# Designing a minibinder for a BrnT family toxin

The target is a BrnT family toxin from Sphingomonadales.

Target sequence: MEVLMTVFQPVSHSSDRVMAVLVAGLELEFGRGAAEALAQRFIAAEECDFTWDARDQERWLGAYEAPGDSDFELDRVAIIGFLDRQWFVAVCIVDGDGMAHGMIGRRTFSNEQGARKAFVTQR

Starting binder sequence: SKEELEKINKIANKILKRDLKLLKAMVEEFPPGTSKKEAAKKIKRVFEQLRDIQVERYIPNTSMTKEELRELIKKIQENVIKNFFNQ

This is the structural model for those sequences.
Amino acid sequence: MEVLMTVFQPVSHSSDRVMAVLVAGLELEFGRGAAEALAQRFIAAEECDFTWDARDQERWLGAYEAPGDSDFELDRVAIIGFLDRQWFVAVCIVDGDGMAHGMIGRRTFSNEQGARKAFVTQR
Amino acid sequence: SKEELEKINKIANKILKRDLKLLKAMVEEFPPGTSKKEAAKKIKRVFEQLRDIQVERYIPNTSMTKEELRELIKKIQENVIKNFFNQ
Repeated sequence: MEVLMTVFQPVSHSSDRVMAVLVAGLELEFGRGAAEALAQRFIAAEECDFTWDARDQERWLGAYEAPGDSDFELDRVAIIGFLDRQWFVAVCIVDGDGMAHGMIGRRTFSNEQGARKAFVTQR
Repeated sequence: SKEELEKINKIANKILKRDLKLLKAMVEEFPPGTSKKEAAKKIKRVFEQLRDIQVERYIPNTSMTKEELRELIKKIQENVIKNFFNQ
């Protein structure tokens, strides 16, 4: 009864469209595999920056130990905010200058109360 | 106004940061021996394809018109490429 194909799945207006345009352009210059990897890195960095900038509150979770060699002291920071008409809770990887280097999780909520509950328990 | 300039500078800095990260990622994907001229040309083409989608992504955060924002993004893209490869 339910037939799910990538082409027929619902697509968000901003992220999925940006992904498609970017992959199409990058594929011409780098080939499909590299194009998909580059596009994913760009989209992830963009989502991290938008989410970090939209934070309302922060909660420090502890040090983050990056795999391999790391020149930065990084921290895990839980954040709660409102972006694109949704409440969110995320964990960002942040350096000592307050720059977000990555995001290791993001959940969205239809209301503030649900987000607040998730924020205070986020590990 | 002073407030308007501050908002424009904030958006410009976000766009510059985004473009520089993408440029650096693209540079890592070029085969060894790729010339600066060839790399810059390919990156320019990618940036041109991204330009209109970046307008859509950033327009809600600015008081600029779409045309003004598009020109700002174009200038940033050109400067990012020039500065990266001329140094």

All structures and binding outcomes here are computed predictions, not experimental measurements.

## 1. K10R and R57Q

Problem: How does the starting binder respond to K10R in helix 1 and R57Q in helix 2?

Solution: The variant underperforms in silico, so the starting design remains the current lead. Binder K10 has no stable partner, whereas R57 lies against target V18 and F50 and forms a salt bridge with E46. Neutral glutamine cannot keep that bridge, a plausible cost, although the variant cannot be placed reliably on the target.

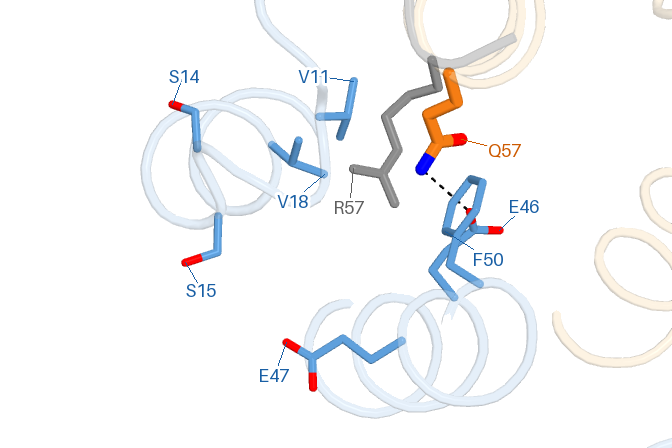
R57Q beside target V18, E46 and F50, with the old side chain gray, the new one orange and target residues blue. The close-ups each come from a single predicted structure, whose polar contacts are dashed; the text goes by what most predictions agree on, which may be fewer bonds.

## 2. I53V and E56S

Problem: What do two smaller side chains in helix 2, I53V and E56S, do?

Solution: They underperform the current lead in silico and are dropped. Binder I53 touches target V18, and E56 pairs with target R17. Valine offers less nonpolar surface and serine has no charge, but without a dependable pose the cause stays open.

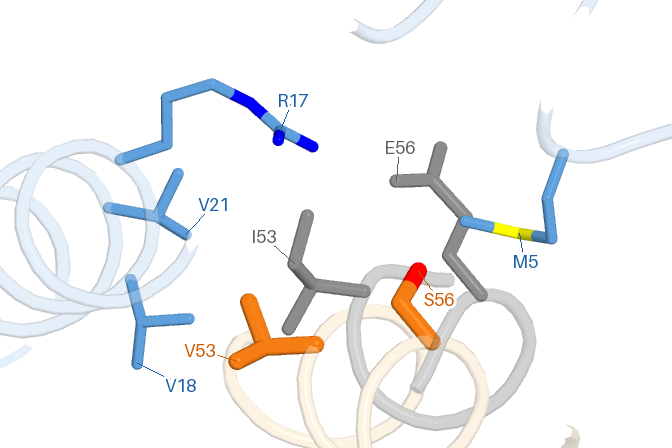
I53V and E56S with target R17, V18 and V21.

## 3. K14R and E29D

Problem: K14R and E29D both preserve charge in helix 1. How do they compare with the current lead?

Solution: The pair underperforms in silico, and neither is kept. Binder K14 forms a salt bridge with target D53, while binder E29 rests against target F30, A34 and L38. Side-chain length may matter here, though the variant's own contacts are uncertain.

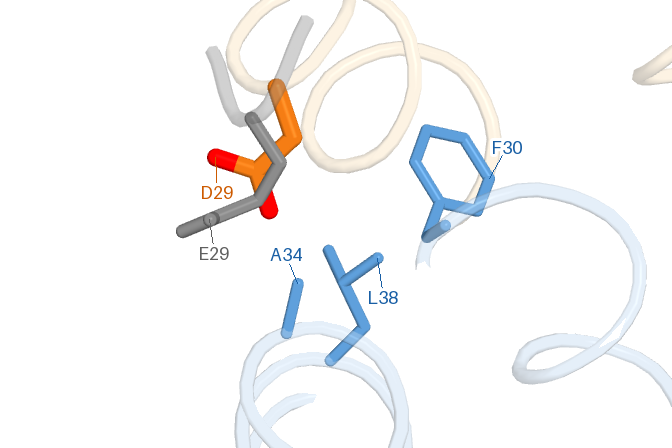
Binder E29D with target F30, A34 and L38.

## 4. K42R and R57Q

Problem: What happens when K42R accompanies R57Q in helix 2?

Solution: In silico this variant underperforms, leaving the current lead in place. Binder K42 touches target E29, and R57 bridges to target E46. No trustworthy pose emerges, but the change shared with variant 1 casts suspicion on R57Q.

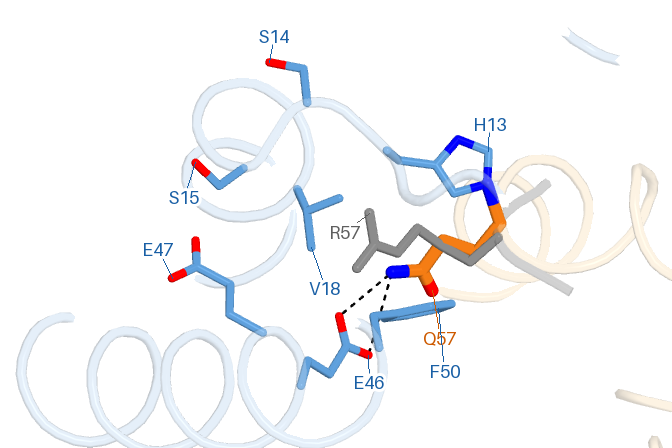
R57Q among target V18, E46, E47 and F50.

## 5. K10R and A25D

Problem: How does the binder fare with K10R and A25D, both in helix 1?

Solution: It outperforms the current lead by a wide margin in silico and replaces it. Binder A25 only grazes target L38 and R41, whereas D25 sits against L38 and forms a salt bridge with R41. Position 10 still lacks a stable partner, so the new charge pair is the likelier explanation. The gain comes even though binder K21 now lies near the similarly charged target R41 and binder Q49 loosens from target G25.

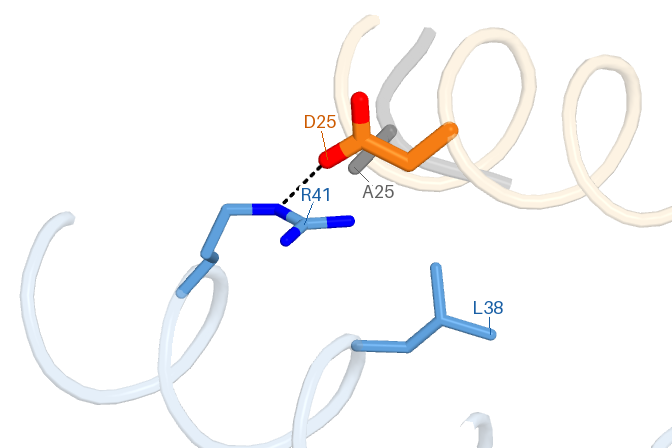
A25D with target L38 and R41.

## 6. K14L and N61L

Problem: What follows from adding two leucines, K14L in helix 1 and N61L in helix 2?

Solution: The variant outperforms in silico and becomes the current lead. Binder position 14 trades its salt bridge with target D53 for packing against D49, and binder R10 takes over the bridge. L61 settles against target F50, which N61 only brushes. Covering more of that aromatic ring while keeping D53 paired may account for the gain.

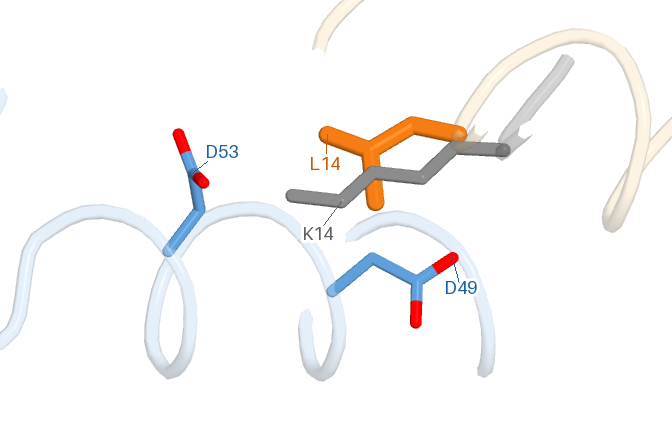
K14L with target D49 and D53.

## 7. K7R and R57Q

Problem: What is the effect of combining K7R in helix 1 with R57Q?

Solution: The combination underperforms in silico and is set aside. Binder position 7 has no lasting contact either way. R57 lies against target V18, E46 and F50 and bridges to both E46 and E47, while Q57 manages only a hydrogen bond to E46. Arginine's length and charge appear to suit this partly nonpolar, partly acidic site.

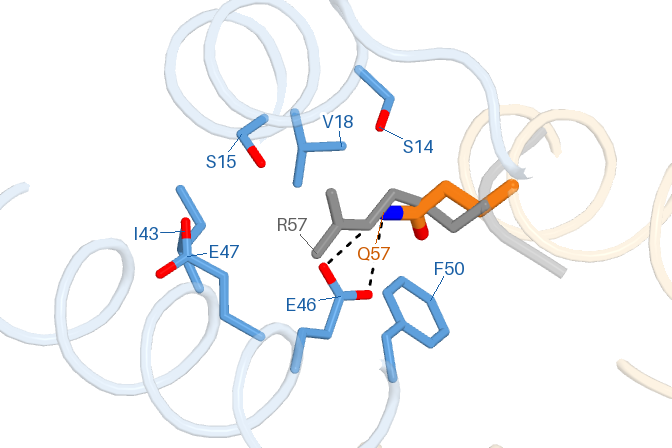
R57Q with target V18, I43, E46, E47 and F50.

## 8. R57Q, Y58F and K66P

Problem: How do R57Q and Y58F in helix 2 perform alongside K66P in helix 3?

Solution: Together they underperform in silico, so the current lead stands. Binder Q57 again retains just a hydrogen bond to target E46. F58 meets target F50 as tyrosine does, and position 66 has no stable partner before or after. Losing the arginine may be explanation enough, though proline could also disturb its helix.

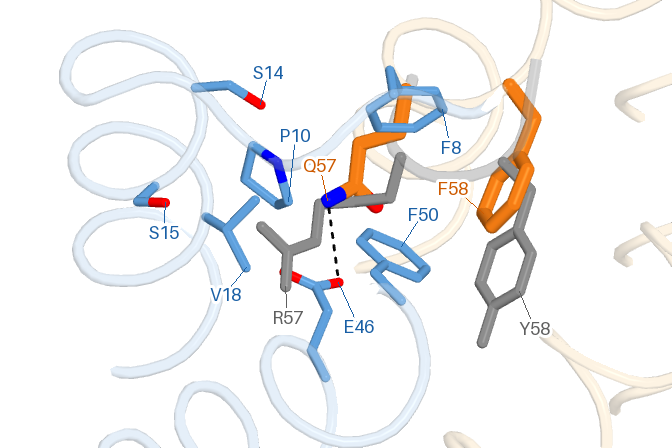
R57Q and Y58F with target V18, E46 and F50.

## 9. K2E and Q54N

Problem: Where do K2E in helix 1 and Q54N in helix 2 leave the design?

Solution: It underperforms heavily in silico, and both changes are discarded. Binder position 2 does not engage the target. Q54 skims target F42 and E46, and the shorter N54 skims only F42. Binder R57 loses its bridge to target E47, while some packing appears elsewhere. These modest shifts do not explain so large a drop.

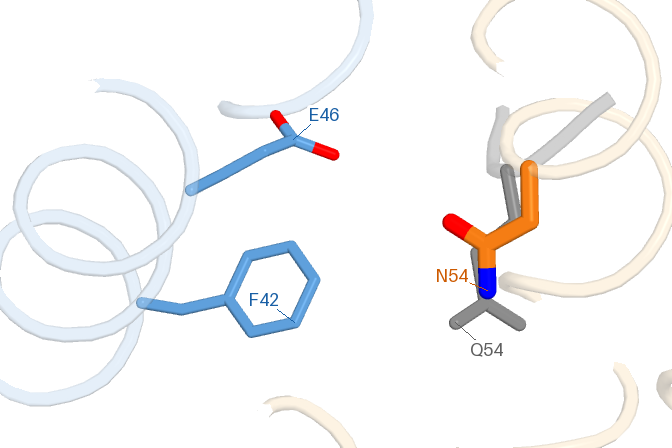
Q54N with target F42 and E46.

## 10. K7R, N9E and K42R

Problem: What comes of K7R and N9E in helix 1, together with K42R in helix 2?

Solution: The variant roughly matches the current lead in silico and is not adopted. Binder positions 7 and 9 form no persistent contacts. R42 keeps lysine's packing against target E29 and adds a salt bridge to it, with no evident net benefit in this combination.

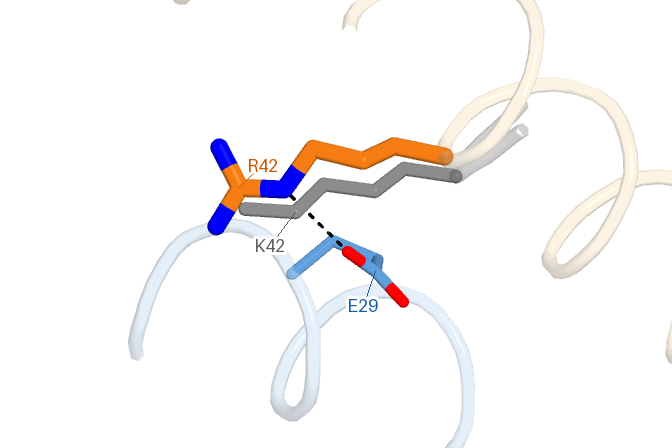
K42R with target E29.

## 11. K42R and Q49V

Problem: How does K42R fare when paired with Q49V, farther along helix 2?

Solution: This pair outperforms in silico, and both changes enter the current lead. Binder R42 again bridges to target E29. Q49 only grazes target V21, G25 and L28, whereas V49 fits against G25, where the lack of a side chain leaves room for a compact nonpolar group. Binder L22, V46 and I53 also gain packing against target L38, E29 and L22, respectively. Given variant 10, valine seems the likelier contributor.

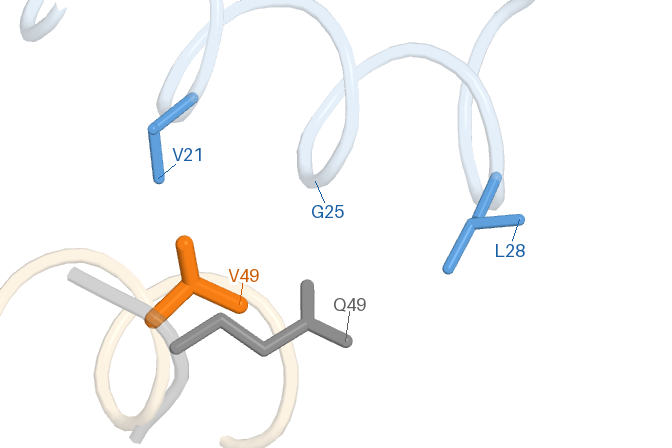
Q49V with target V21, G25 and L28.

## 12. L14K and D25V

Problem: What if helix 1 takes L14K, restoring its original lysine, along with D25V?

Solution: The result underperforms by a large margin in silico and is rejected. Binder V25 touches target L38 and R41 but cannot pair with the arginine's charge. K14 reclaims target D53, and binder R10 loses its bridge there. The drop fits a valuable role for D25, although the loss of L14 may share the blame.

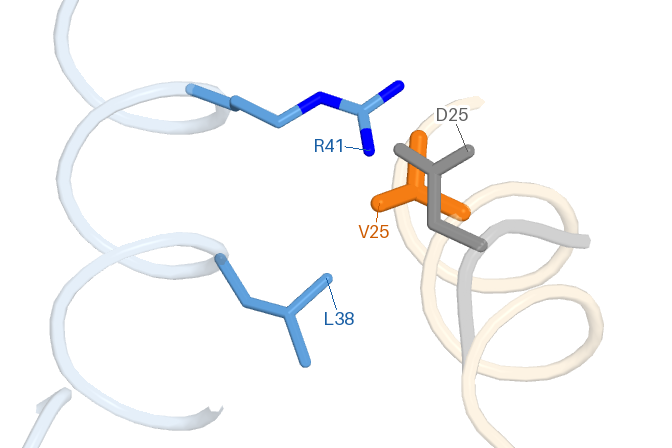
D25V with target L38 and R41.

## 13. R18G and R57Q

Problem: What does replacing an arginine in each of helices 1 and 2, through R18G and R57Q, do?

Solution: In silico the variant greatly underperforms the current lead, which is retained. Binder R18 lies across target F42, A45 and E46 and bridges to D49, while R57 contacts target V18, I43 and F50 and bridges to E46. Their replacements hardly reach the target. The binder also shifts, and its E56 parts from target R17. Removing both arginines may leave this acidic stretch too loosely held.

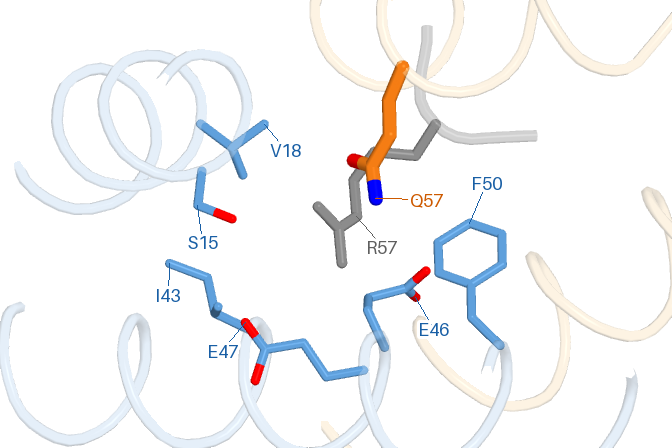
R57Q beside target V18, I43, E46 and F50.

## 14. K2E and K7R

Problem: How do K2E and K7R, near the start of helix 1, affect the design?

Solution: It performs about level with the current lead in silico, and neither change is carried forward. Neither position has a steady target partner, before or after. Since K2E is tolerated here, Q54N becomes the stronger suspect in variant 9.

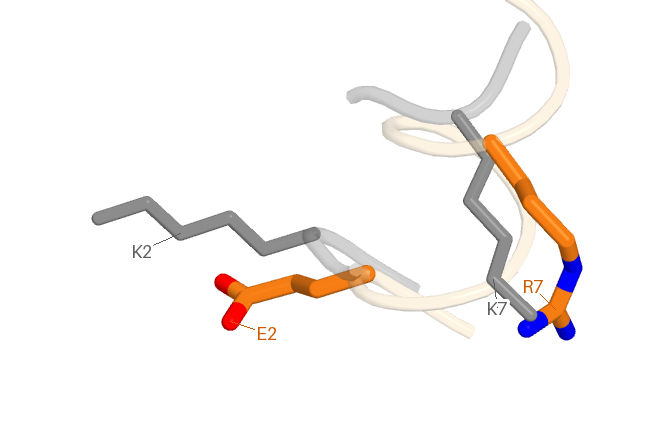
K2E and K7R, with no target residue near enough to be drawn.

## 15. L22F, M26Q and Y58G

Problem: What results from L22F and M26Q in helix 1 plus Y58G in helix 2?

Solution: The variant underperforms severely in silico and is dropped. In the current lead, binder L22 meets target L38 and F42, M26 meets target L26 and F30, and Y58 meets target F50. Added bulk, added polarity and a missing ring could each upset this nonpolar packing, but the variant's placement is too uncertain to tell.

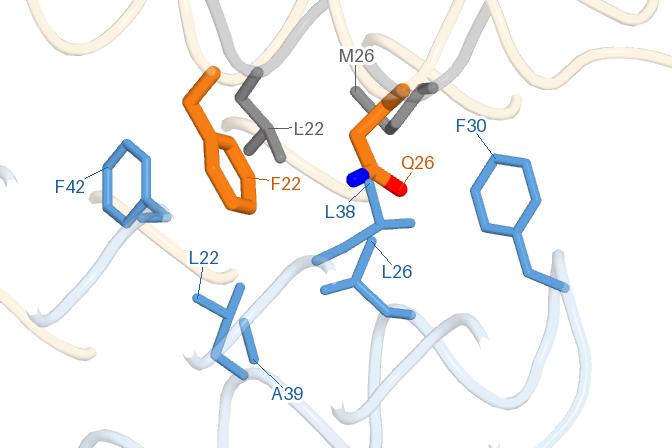
L22F and M26Q laid onto the earlier design's pose, with target L26, F30, L38 and F42.

## 16. R42N and E56L

Problem: How does the binder respond when R42N and E56L neutralize two positions in helix 2?

Solution: It underperforms sharply in silico, so the current lead is unchanged. Binder R42 pairs with target E29, and binder E56 with target R17. Neither replacement can form a salt bridge, which may loosen the helix at two separate points, though there is no reliable pose to confirm it.

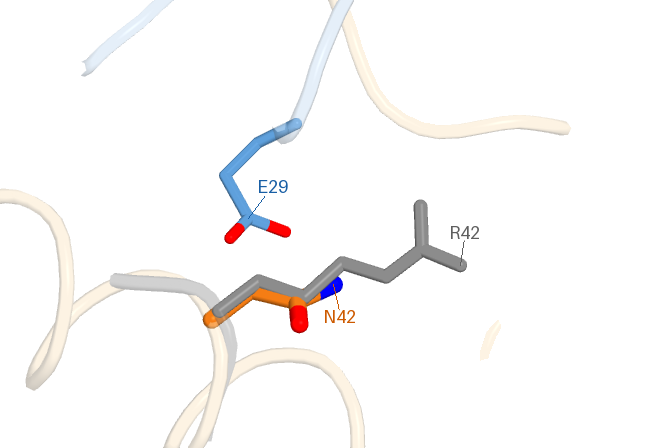
R42N laid onto the earlier design's pose, with target E29.

## 17. R18G, E28K and E56Q

Problem: What happens with R18G and E28K in helix 1 and E56Q in helix 2?

Solution: The trio outperforms in silico and gives the new current lead. Binder G18 gives up arginine's packing and its bridge to target D49, only brushing F42. Q56 loses the bridge to target R17, and position 28 has no stable partner either way. Binder R57 also leaves target F50.

In exchange, binder L14 gains target F50 and D53, R10 hydrogen-bonds to the backbone of D53, and K21 no longer crowds the positive charge of target R41. Helix 1 may seat itself better, but no single change can be credited. Unlike variant 13, this one retains R57, which may make R18 dispensable.

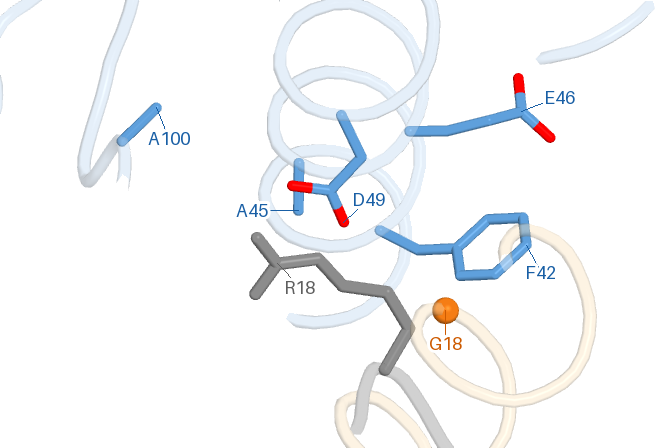
R18G with target F42, A45, E46 and D49.

## 18. L14Q, L22F and L50K

Problem: What does exchanging three leucines do, with L14Q and L22F in helix 1 and L50K in helix 2?

Solution: The variant underperforms by a wide margin in silico and is not kept. Binder Q14 still touches target D49 and D53 but swaps F50 for M99. F22 adds target L26 to its neighbors L38 and F42, and K50 places a charged side chain against target F42, probably a poor match. Binder R10 also loses both bonds to target D53 and ends up near the positive target R55. Any of the three changes could contribute.

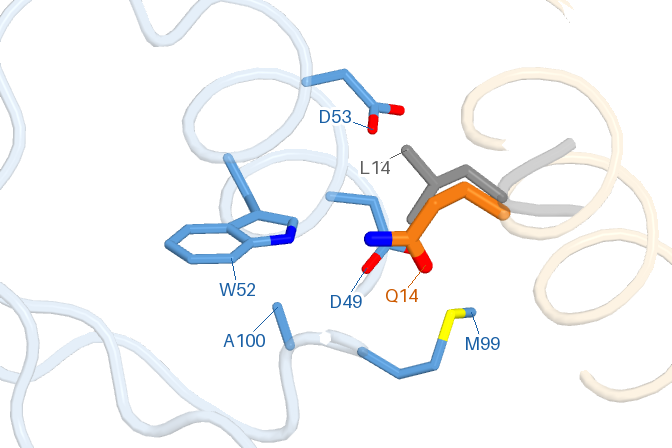
L14Q with target D49, D53 and M99, the old binder laid onto the new pose.

## The final design and what the target favors

Variant 17 is the best overall. It far outperforms the starting design in silico, has a confidently predicted interface, and carries K10R, K14L, R18G, A25D, E28K, K42R, Q49V, E56Q and N61L.

Final binder sequence: SKEELEKINRIANLILKGDLKLLKDMVKEFPPGTSKKEAAKRIKRVFEVLRDIQVQRYIPLTSMTKEELRELIKKIQENVIKNFFNQ

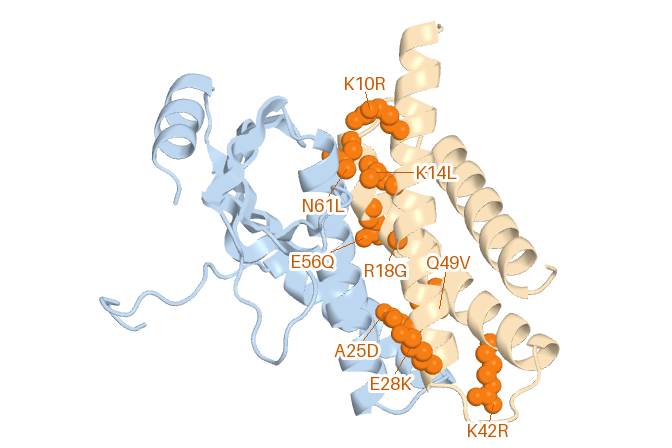
The whole final complex, with the target pale blue, the binder pale orange and side chains that differ from the start as orange spheres.

The predictions favor a largely nonpolar face built from two binder helices. Binder L22, M26, V46 and L50 cover the patch formed by target L26, F30, L38 and F42. A compact V49 fits over target G25, and I53 meets target V18, V21 and L22. Binder I11, L14, Y58 and L61 gather around target F50.

Around this face, the predictions favor complementary charges: aspartate at binder position 25 for target R41, and arginines at 57 for target E46, at 10 for target D53, and at 42 and 45 for target E29. Some salt bridges appear optional, since the best design does without those of binder R18 and E56.

The clearest change to avoid is R57Q, as every variant carrying it underperforms in silico. The predictions also disfavor variants with phenylalanine at binder position 22, valine at 25, polar replacements at 26 or 50, asparagine at 54 or glycine at 58, although each of these is tested only alongside other changes.